User: How does this starting nanobody sit on its target, the KH-like domain of the GTPase Der from Flavobacterium johnsoniae?

Target: QRISTSKFNEYMLKVIEAYPPPAMKGKYVKIKYCMQLPTQTPQFVFFANLPQYVKEPYKRYLENKIRDNWDFAGVPIDIYIREK

Starting binder: QWQLVESGGGLVQAGGSLRLSCTASGFTFSEYNVGWYRQTAGNEREWVAFILLTGITVYADSVKGRFTISRDNAKNTVYLQMNSLKPEDTAVYYCAAFLDDDDDPLHWGQGTPVTVSS

Expert: Binder Trp47 and Phe50 cover the target's Leu37–Thr39 loop, while Leu52, Ile56 and Val58 in CDR2 gather around target Phe47 on a strand. Framework Asp61 forms a salt bridge with target Arg82, and CDR3 reaches target Pro38 and the Arg2–Thr5 stretch. Numbering is sequential along each chain, without an antibody scheme. Every structure and binding outcome here is a computational prediction, not a measurement.

User: Call the best design so far the template. To decide what to keep, should we expect Phe98Leu/Leu99Trp/Asp100Gln to bind worse than it?

Expert: Yes, far worse, by prediction. In the template, these CDR3 residues meet target Pro38, Arg2 and Thr5. The candidate cannot be placed reliably, so its contacts offer no explanation.

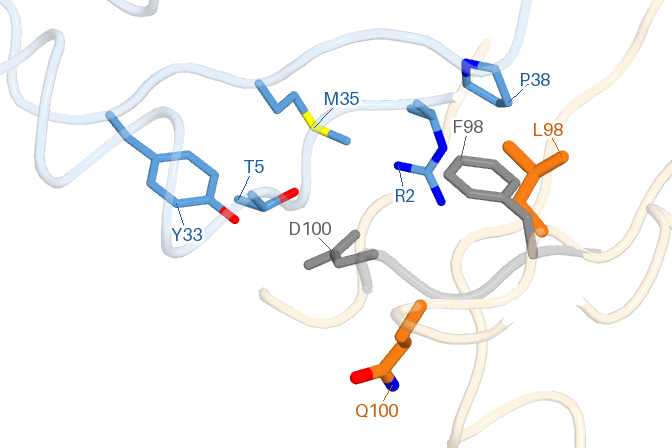
Asp100Gln and Phe98Leu are overlaid on the template's pose, old side chains gray and new orange, with target Arg2, Thr5 and Pro38 in blue. Throughout, dashed lines are the polar contacts of just the one model drawn; some don't hold up in repeat predictions, and the text doesn't count them.

User: Does binding survive Leu52Tyr/Asp103Asn intact?

Expert: No, predicted binding weakens greatly, and no dependable pose emerges. Binder Leu52 normally lies against target Met35 and Phe47, while Asp103 only brushes target Arg2. Tyrosine may fit that hydrophobic patch poorly.

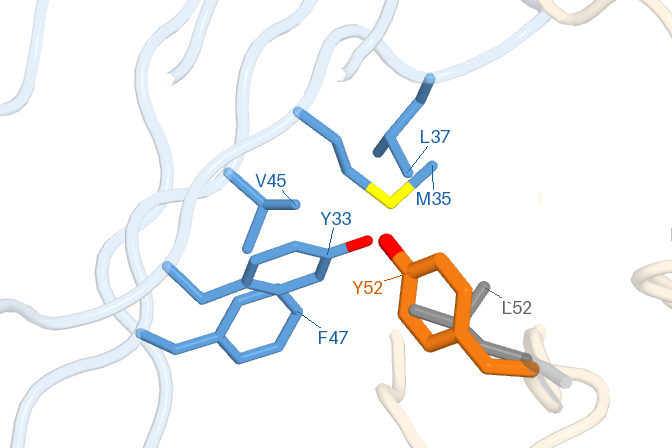
Leu52Tyr is overlaid on the template's pose near target Met35 and Phe47.

User: Does Ile56Leu/Tyr59Glu/Asp100Thr bring about stronger binding?

Expert: Yes, stronger binding is predicted, and this becomes the template. Leu56 keeps target Phe47 and adds Tyr33 and Lys84. Glu59 retains the backbone hydrogen bond to target Arg82 and brings a complementary charge. Thr100 switches its backbone bond from target Arg2 to Thr5. Any of these could contribute.

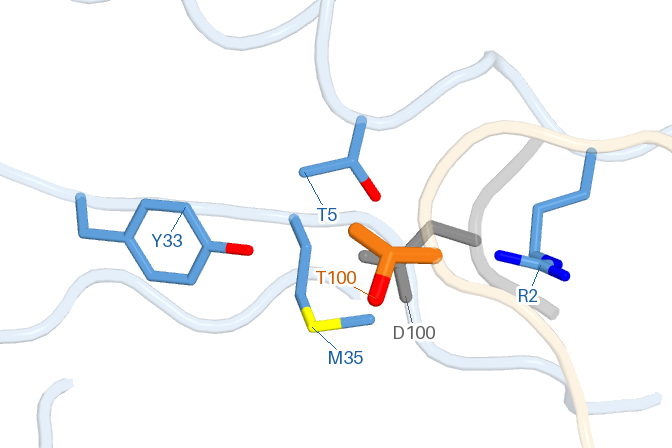
Asp100Thr is shown with target Arg2 and Thr5.

User: What is the expected outcome of Phe98Trp/Asp103Asn?

Expert: Probably improved binding, according to the predictions, so both substitutions carry forward. Trp98 rests on target Pro38 as phenylalanine did, perhaps covering the proline better with its broader ring. Position 103 loses its faint touch on target Gln1 and Arg2. The contacts don't reveal which matters.

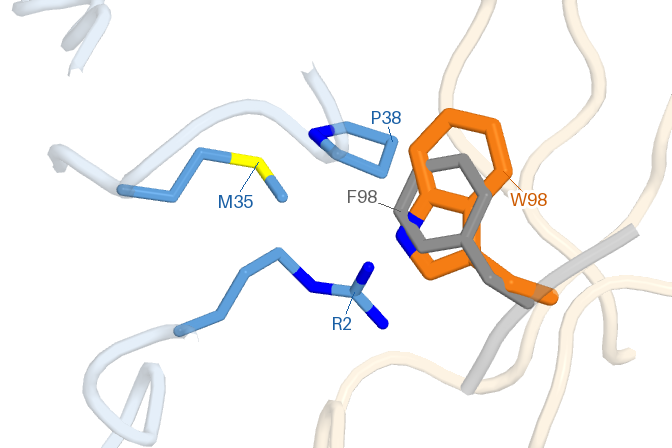
Phe98Trp appears beside target Met35 and Pro38.

User: Might Leu56Ile/Thr100Asp/Asp104Thr bind more poorly?

Expert: Yes, much poorer binding is expected. Ile56 keeps target Lys84 but loses Tyr33 and Phe47, and Asp100 loses the backbone bond to target Thr5. Position 104 still only grazes target Arg2, so the two reversions seem likelier causes.

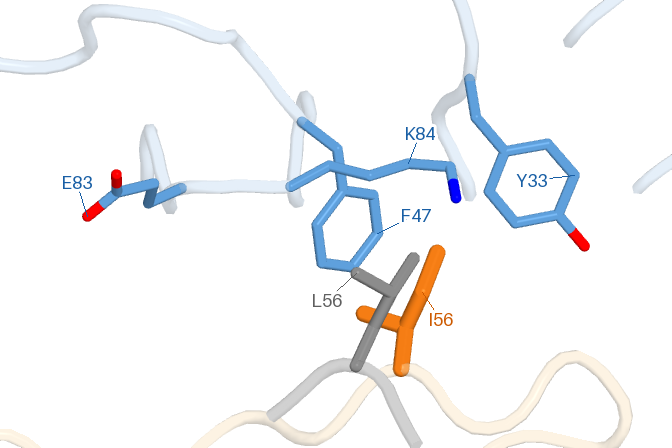
Leu56Ile is shown with target Tyr33, Phe47 and Lys84.

User: Should Val58Leu/Asp101Glu bind worse than the template?

Expert: Yes, it is predicted to be worse. Leu58 adds target Leu37 to Val45 and Arg82, and Glu101 hydrogen-bonds to target Ser6, where aspartate merely skimmed Ser4. However, binder Trp47 stops packing against target Gln43. The larger leucine may disturb the surrounding fit.

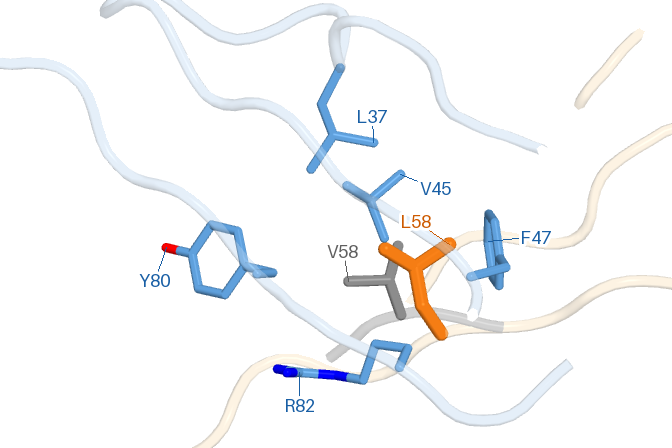
Val58Leu appears among target Leu37, Val45 and Arg82.

User: Does binding hold up under Leu56Ile/Asp101Glu/Asp104Arg?

Expert: No, modelled binding weakens. Glu101 bonds to target Ser6 and Arg104 lies against target Arg2, both replacing marginal contacts. But Ile56 loses target Tyr33 and Lys84, and binder Phe50 and Val58 lose target Thr39 and Val45, respectively. The CDR2 losses may outweigh the gains.

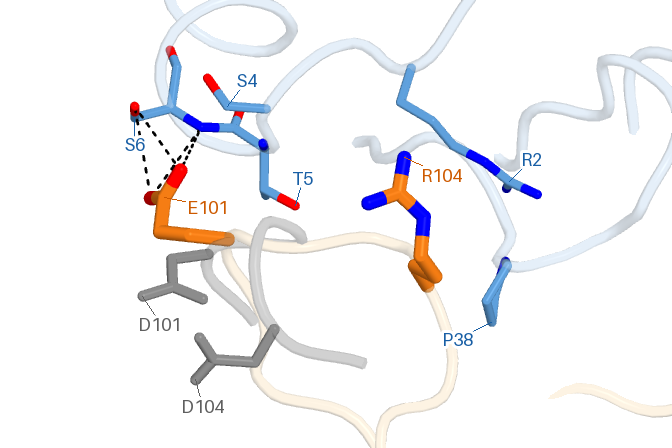
Asp101Glu and Asp104Arg are shown with target Arg2, Ser4 and Ser6.

User: Does Leu56Ile/Asp102Ile strengthen binding?

Expert: No, computed binding falls sharply. Ile56 loses target Tyr33, Ile102 gives up a backbone bond to target Arg2, and binder Leu106 leaves target Pro38. New links from binder Asn103 and Asp104 to Arg2 apparently cannot compensate.

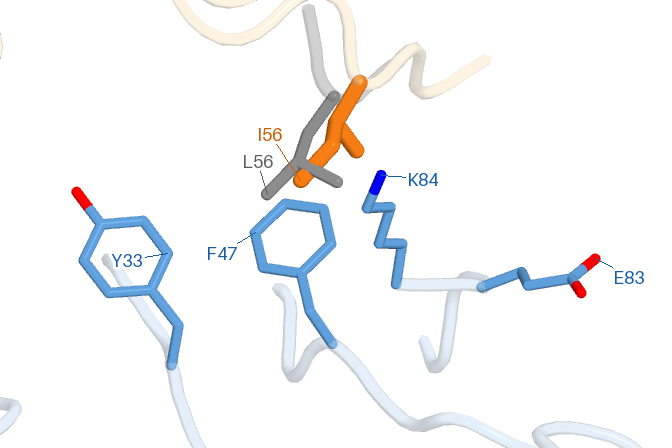
Leu56Ile appears near target Tyr33, Phe47 and Lys84.

User: What should we expect from Phe50Tyr/Val58Met/Asp104Trp?

Expert: Greatly diminished binding is predicted, with no trustworthy pose. The template's Phe50 covers target Leu37, Pro38 and Thr39, and Val58 meets target Val45 and Arg82. An added hydroxyl or longer chain might crowd these sites, though tryptophan near target Arg2 could also contribute.

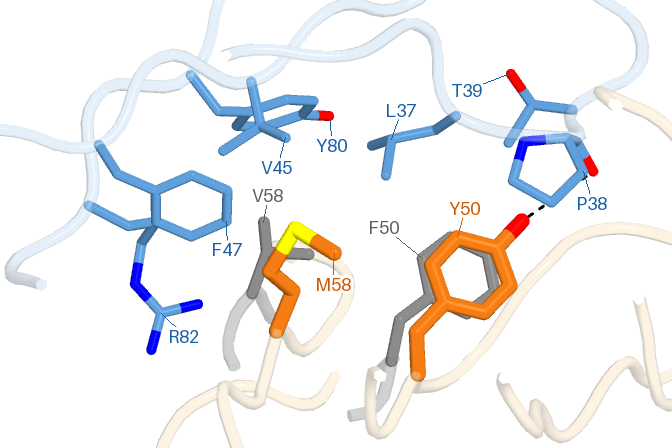
Val58Met and Phe50Tyr are shown with target Leu37, Pro38 and Val45.

User: Might Phe50Val/Leu52Met bind more poorly?

Expert: Yes, far poorer binding is expected. Valine removes the ring covering the target's Leu37–Thr39 loop, and methionine puts a more flexible chain by target Met35 and Phe47. Lost packing is plausible, but the candidate's placement is uncertain.

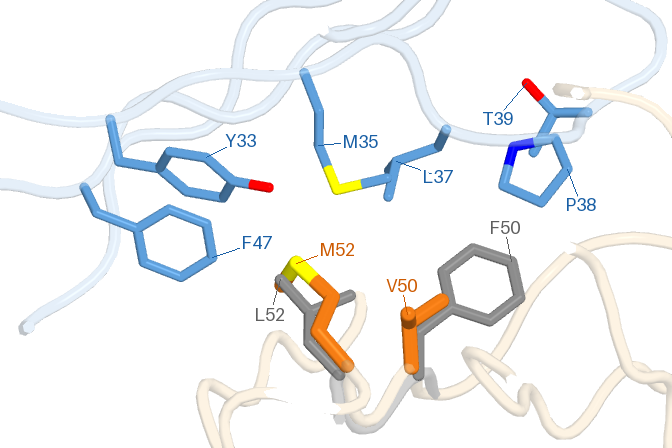
Leu52Met and Phe50Val appear with target Met35, Pro38 and Phe47.

User: Should Phe50Tyr/Leu56Val/Asp102Tyr bind worse than the template?

Expert: Yes, the prediction is far worse. It alters residues that meet target Pro38, Phe47 and Arg2, respectively. Valine may lack leucine's reach, but without a reliable pose the cause stays open.

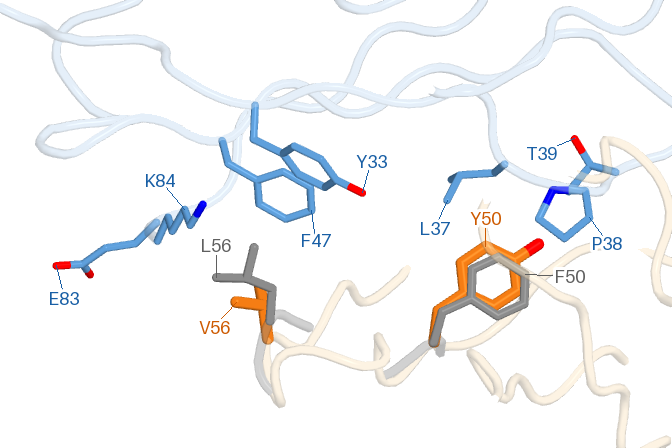
Phe50Tyr and Leu56Val are shown with target Pro38, Phe47 and Lys84.

User: Does binding survive Leu52Tyr/Asp102Tyr/Leu106Gln intact?

Expert: No, it is predicted to weaken severely. Tyr52 keeps target Met35 but loses Phe47, Tyr102 drops the backbone bond to target Arg2, and polar Gln106 abandons leucine's contact with target Pro38. Each loss could matter.

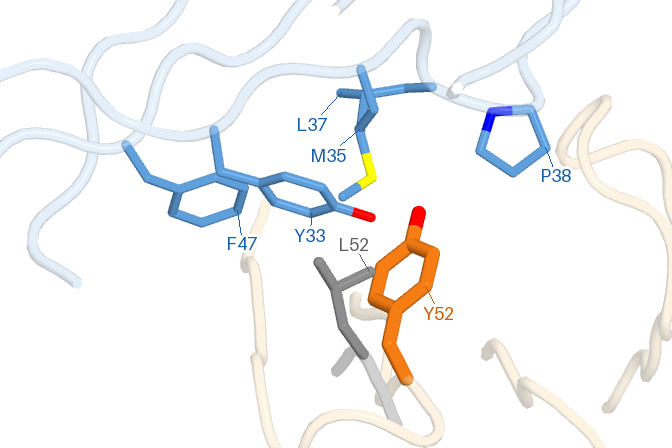
Leu52Tyr appears near target Met35 and Phe47.

User: Does Asp101Glu/Asp104Arg bring about stronger binding?

Expert: Yes, predicted binding improves, making this the template. Both aspartates made only glancing contacts. The longer Glu101 hydrogen-bonds to target Ser4 and Ser6 at the start of a helix, where negative charge is generally welcome. Arg104 lies against target Arg2 despite their like charges. Binder Asn103 takes over bonding to Arg2 from Asp102, and Pro105 replaces Leu106 on target Pro38. The earlier candidate with this pair differs only by Leu56Ile, which isolates that substitution as unfavorable.

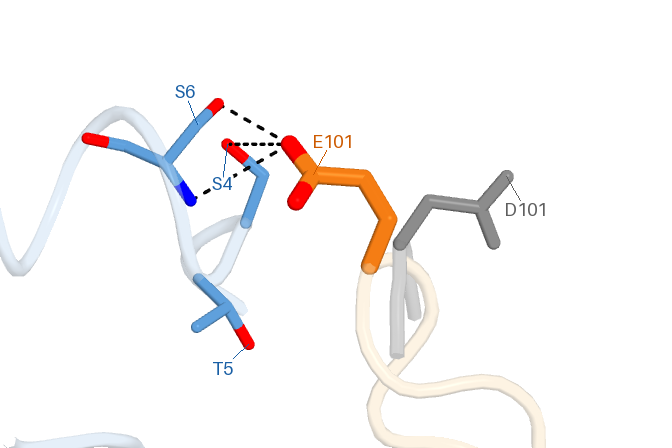
Asp101Glu is shown with target Ser4, Thr5 and Ser6.

User: What is the expected outcome of Leu52Tyr/Thr100Asp/Asp102Thr?

Expert: Probably much weaker binding, as modelled. Tyr52 again loses target Phe47, and binder Glu59 loses its salt bridge to target Arg82. Asp100 still bonds to target Thr5, though no longer through its own backbone, while Thr102 gains just a light touch on target Arg2.

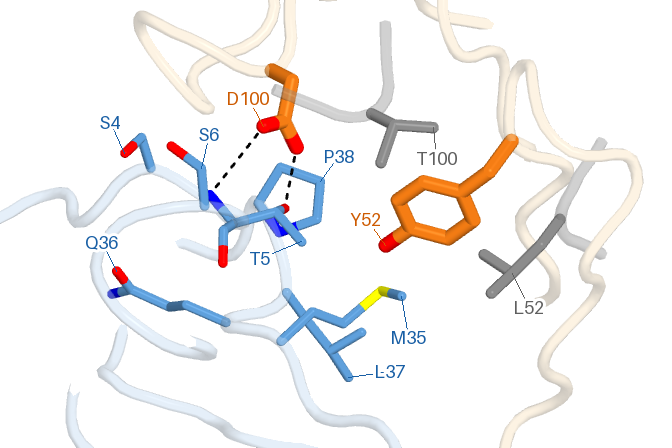
Leu52Tyr and Thr100Asp appear with target Thr5 and Met35.

User: Might Leu52Tyr/Leu56Ile bind more poorly?

Expert: Yes, a large drop is expected. Although Ile56 picks up target Tyr33, Tyr52 loses target Phe47, binder Val58 leaves target Val45 and Arg82, and Glu59's salt bridge breaks. This suggests that CDR2 fits as a unit, with local changes unsettling neighbors.

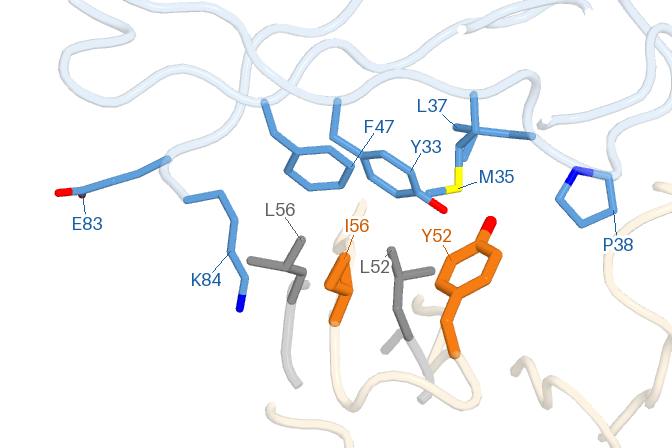
Leu56Ile and Leu52Tyr are shown with target Tyr33, Met35 and Phe47.

User: Should Trp98Ile/Thr100Glu/Pro105Trp bind worse than the template?

Expert: Yes, far worse by prediction. Ile98 and Trp105 both retain target Pro38, Trp105 adds target Arg2, and Glu100 adds a hydrogen bond to target Tyr33. Yet binder Trp47 loses its bond to target Gln43, Phe50 leaves target Thr39, and Glu59's salt bridge disappears. Reshaping CDR3 may shift the wider interface.

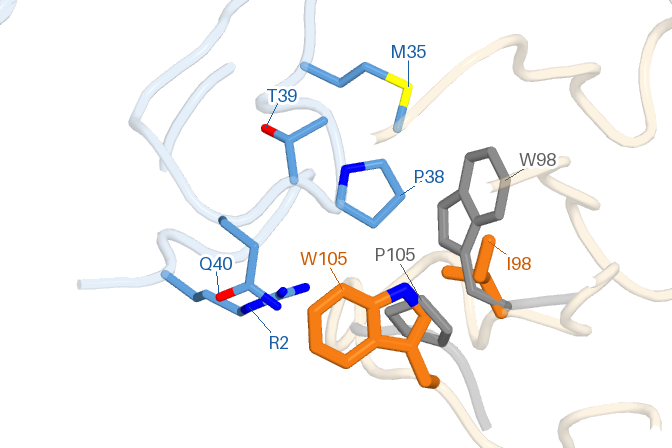
Pro105Trp and Trp98Ile appear beside target Arg2 and Pro38.

User: Does binding come through Leu52Ile/Val58Leu intact?

Expert: No, computed binding weakens. Ile52 adds target Tyr33 to Met35 and Phe47, while Leu58 trades target Phe47 for Leu37. Binder Phe50 loses target Thr39, and Glu59 its salt bridge. Both substitutions remain hydrophobic, so shape seems to matter.

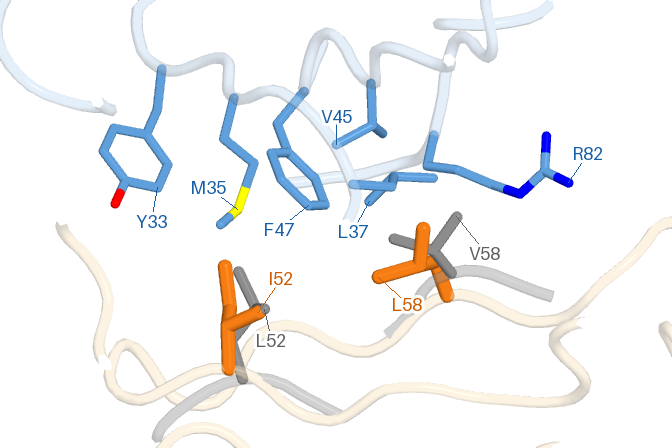
Val58Leu and Leu52Ile are shown with target Tyr33, Leu37 and Phe47.

User: Does Leu56Ile/Thr100Asp produce stronger binding?

Expert: No, predicted binding is far weaker. These reversions replace the leucine against target Phe47 and Lys84 and put a charge beside target Thr5. No convincing pose remains to show what gives way.

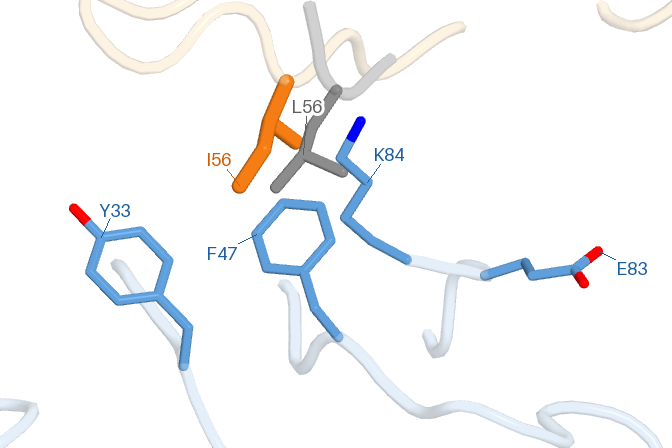
Leu56Ile appears with target Phe47 and Lys84.

User: What should we expect from Phe50Ala/Val58Trp/Glu101Tyr?

Expert: Severely diminished binding is predicted. Alanine removes the ring over target Pro38, tryptophan adds bulk near target Val45, and tyrosine replaces the carboxylate that bonds to target Ser4 and Ser6. Any could hurt, but the pose is too uncertain to say.

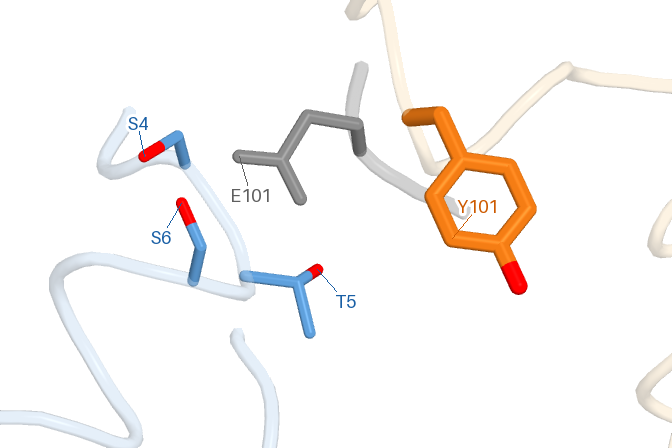
Glu101Tyr is overlaid on the template's pose near target Ser4, Thr5 and Ser6.

User: Which design comes out best overall?

Expert: The one carrying Ile56Leu/Tyr59Glu/Phe98Trp/Asp100Thr/Asp101Glu/Asp103Asn/Asp104Arg. It has a confidently modelled interface and is predicted to bind far better than the start.

Final binder: QWQLVESGGGLVQAGGSLRLSCTASGFTFSEYNVGWYRQTAGNEREWVAFILLTGLTVEADSVKGRFTISRDNAKNTVYLQMNSLKPEDTAVYYCAAWLTEDNRPLHWGQGTPVTVSS

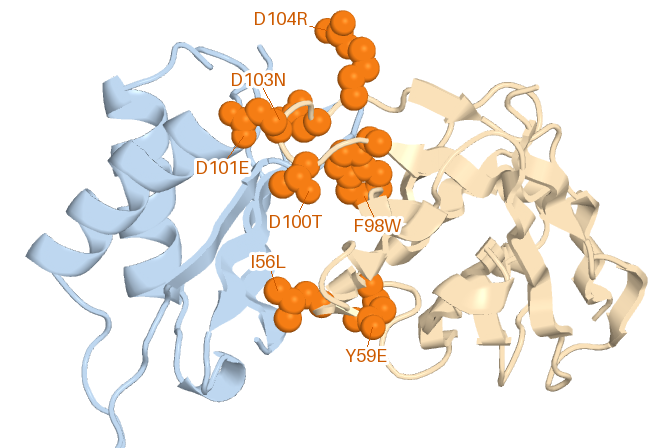
The whole final complex shows the target in pale blue and the binder in pale orange, with side chains that differ from the start as orange spheres.

User: What does this target want from a binder?

Expert: The predictions favor a closely fitted hydrophobic center. Aromatic binder residues Trp47, Phe50 and Trp98 cover the target's Leu37–Thr39 loop, while binder Leu52, Leu56 and the compact Val58 fit the strand surface around target Met35, Val45 and Phe47.

They favor polar partners at the edges: acidic Glu59 and Asp61 for target Arg82, neutral Thr100 for target Thr5, Glu101 for target Ser4 and Ser6, and Asn103 and Arg104 along target Arg2. The gains come in groups, so individual credit is uncertain.

They disfavor isoleucine at binder position 56 most clearly. Candidates that introduce tyrosine at 52, enlarge Val58, replace Phe50 or restore Asp100 also consistently fare worse, though always alongside other substitutions. Extra contacts seem to offer little when they disturb the fit of CDR2 and the framework.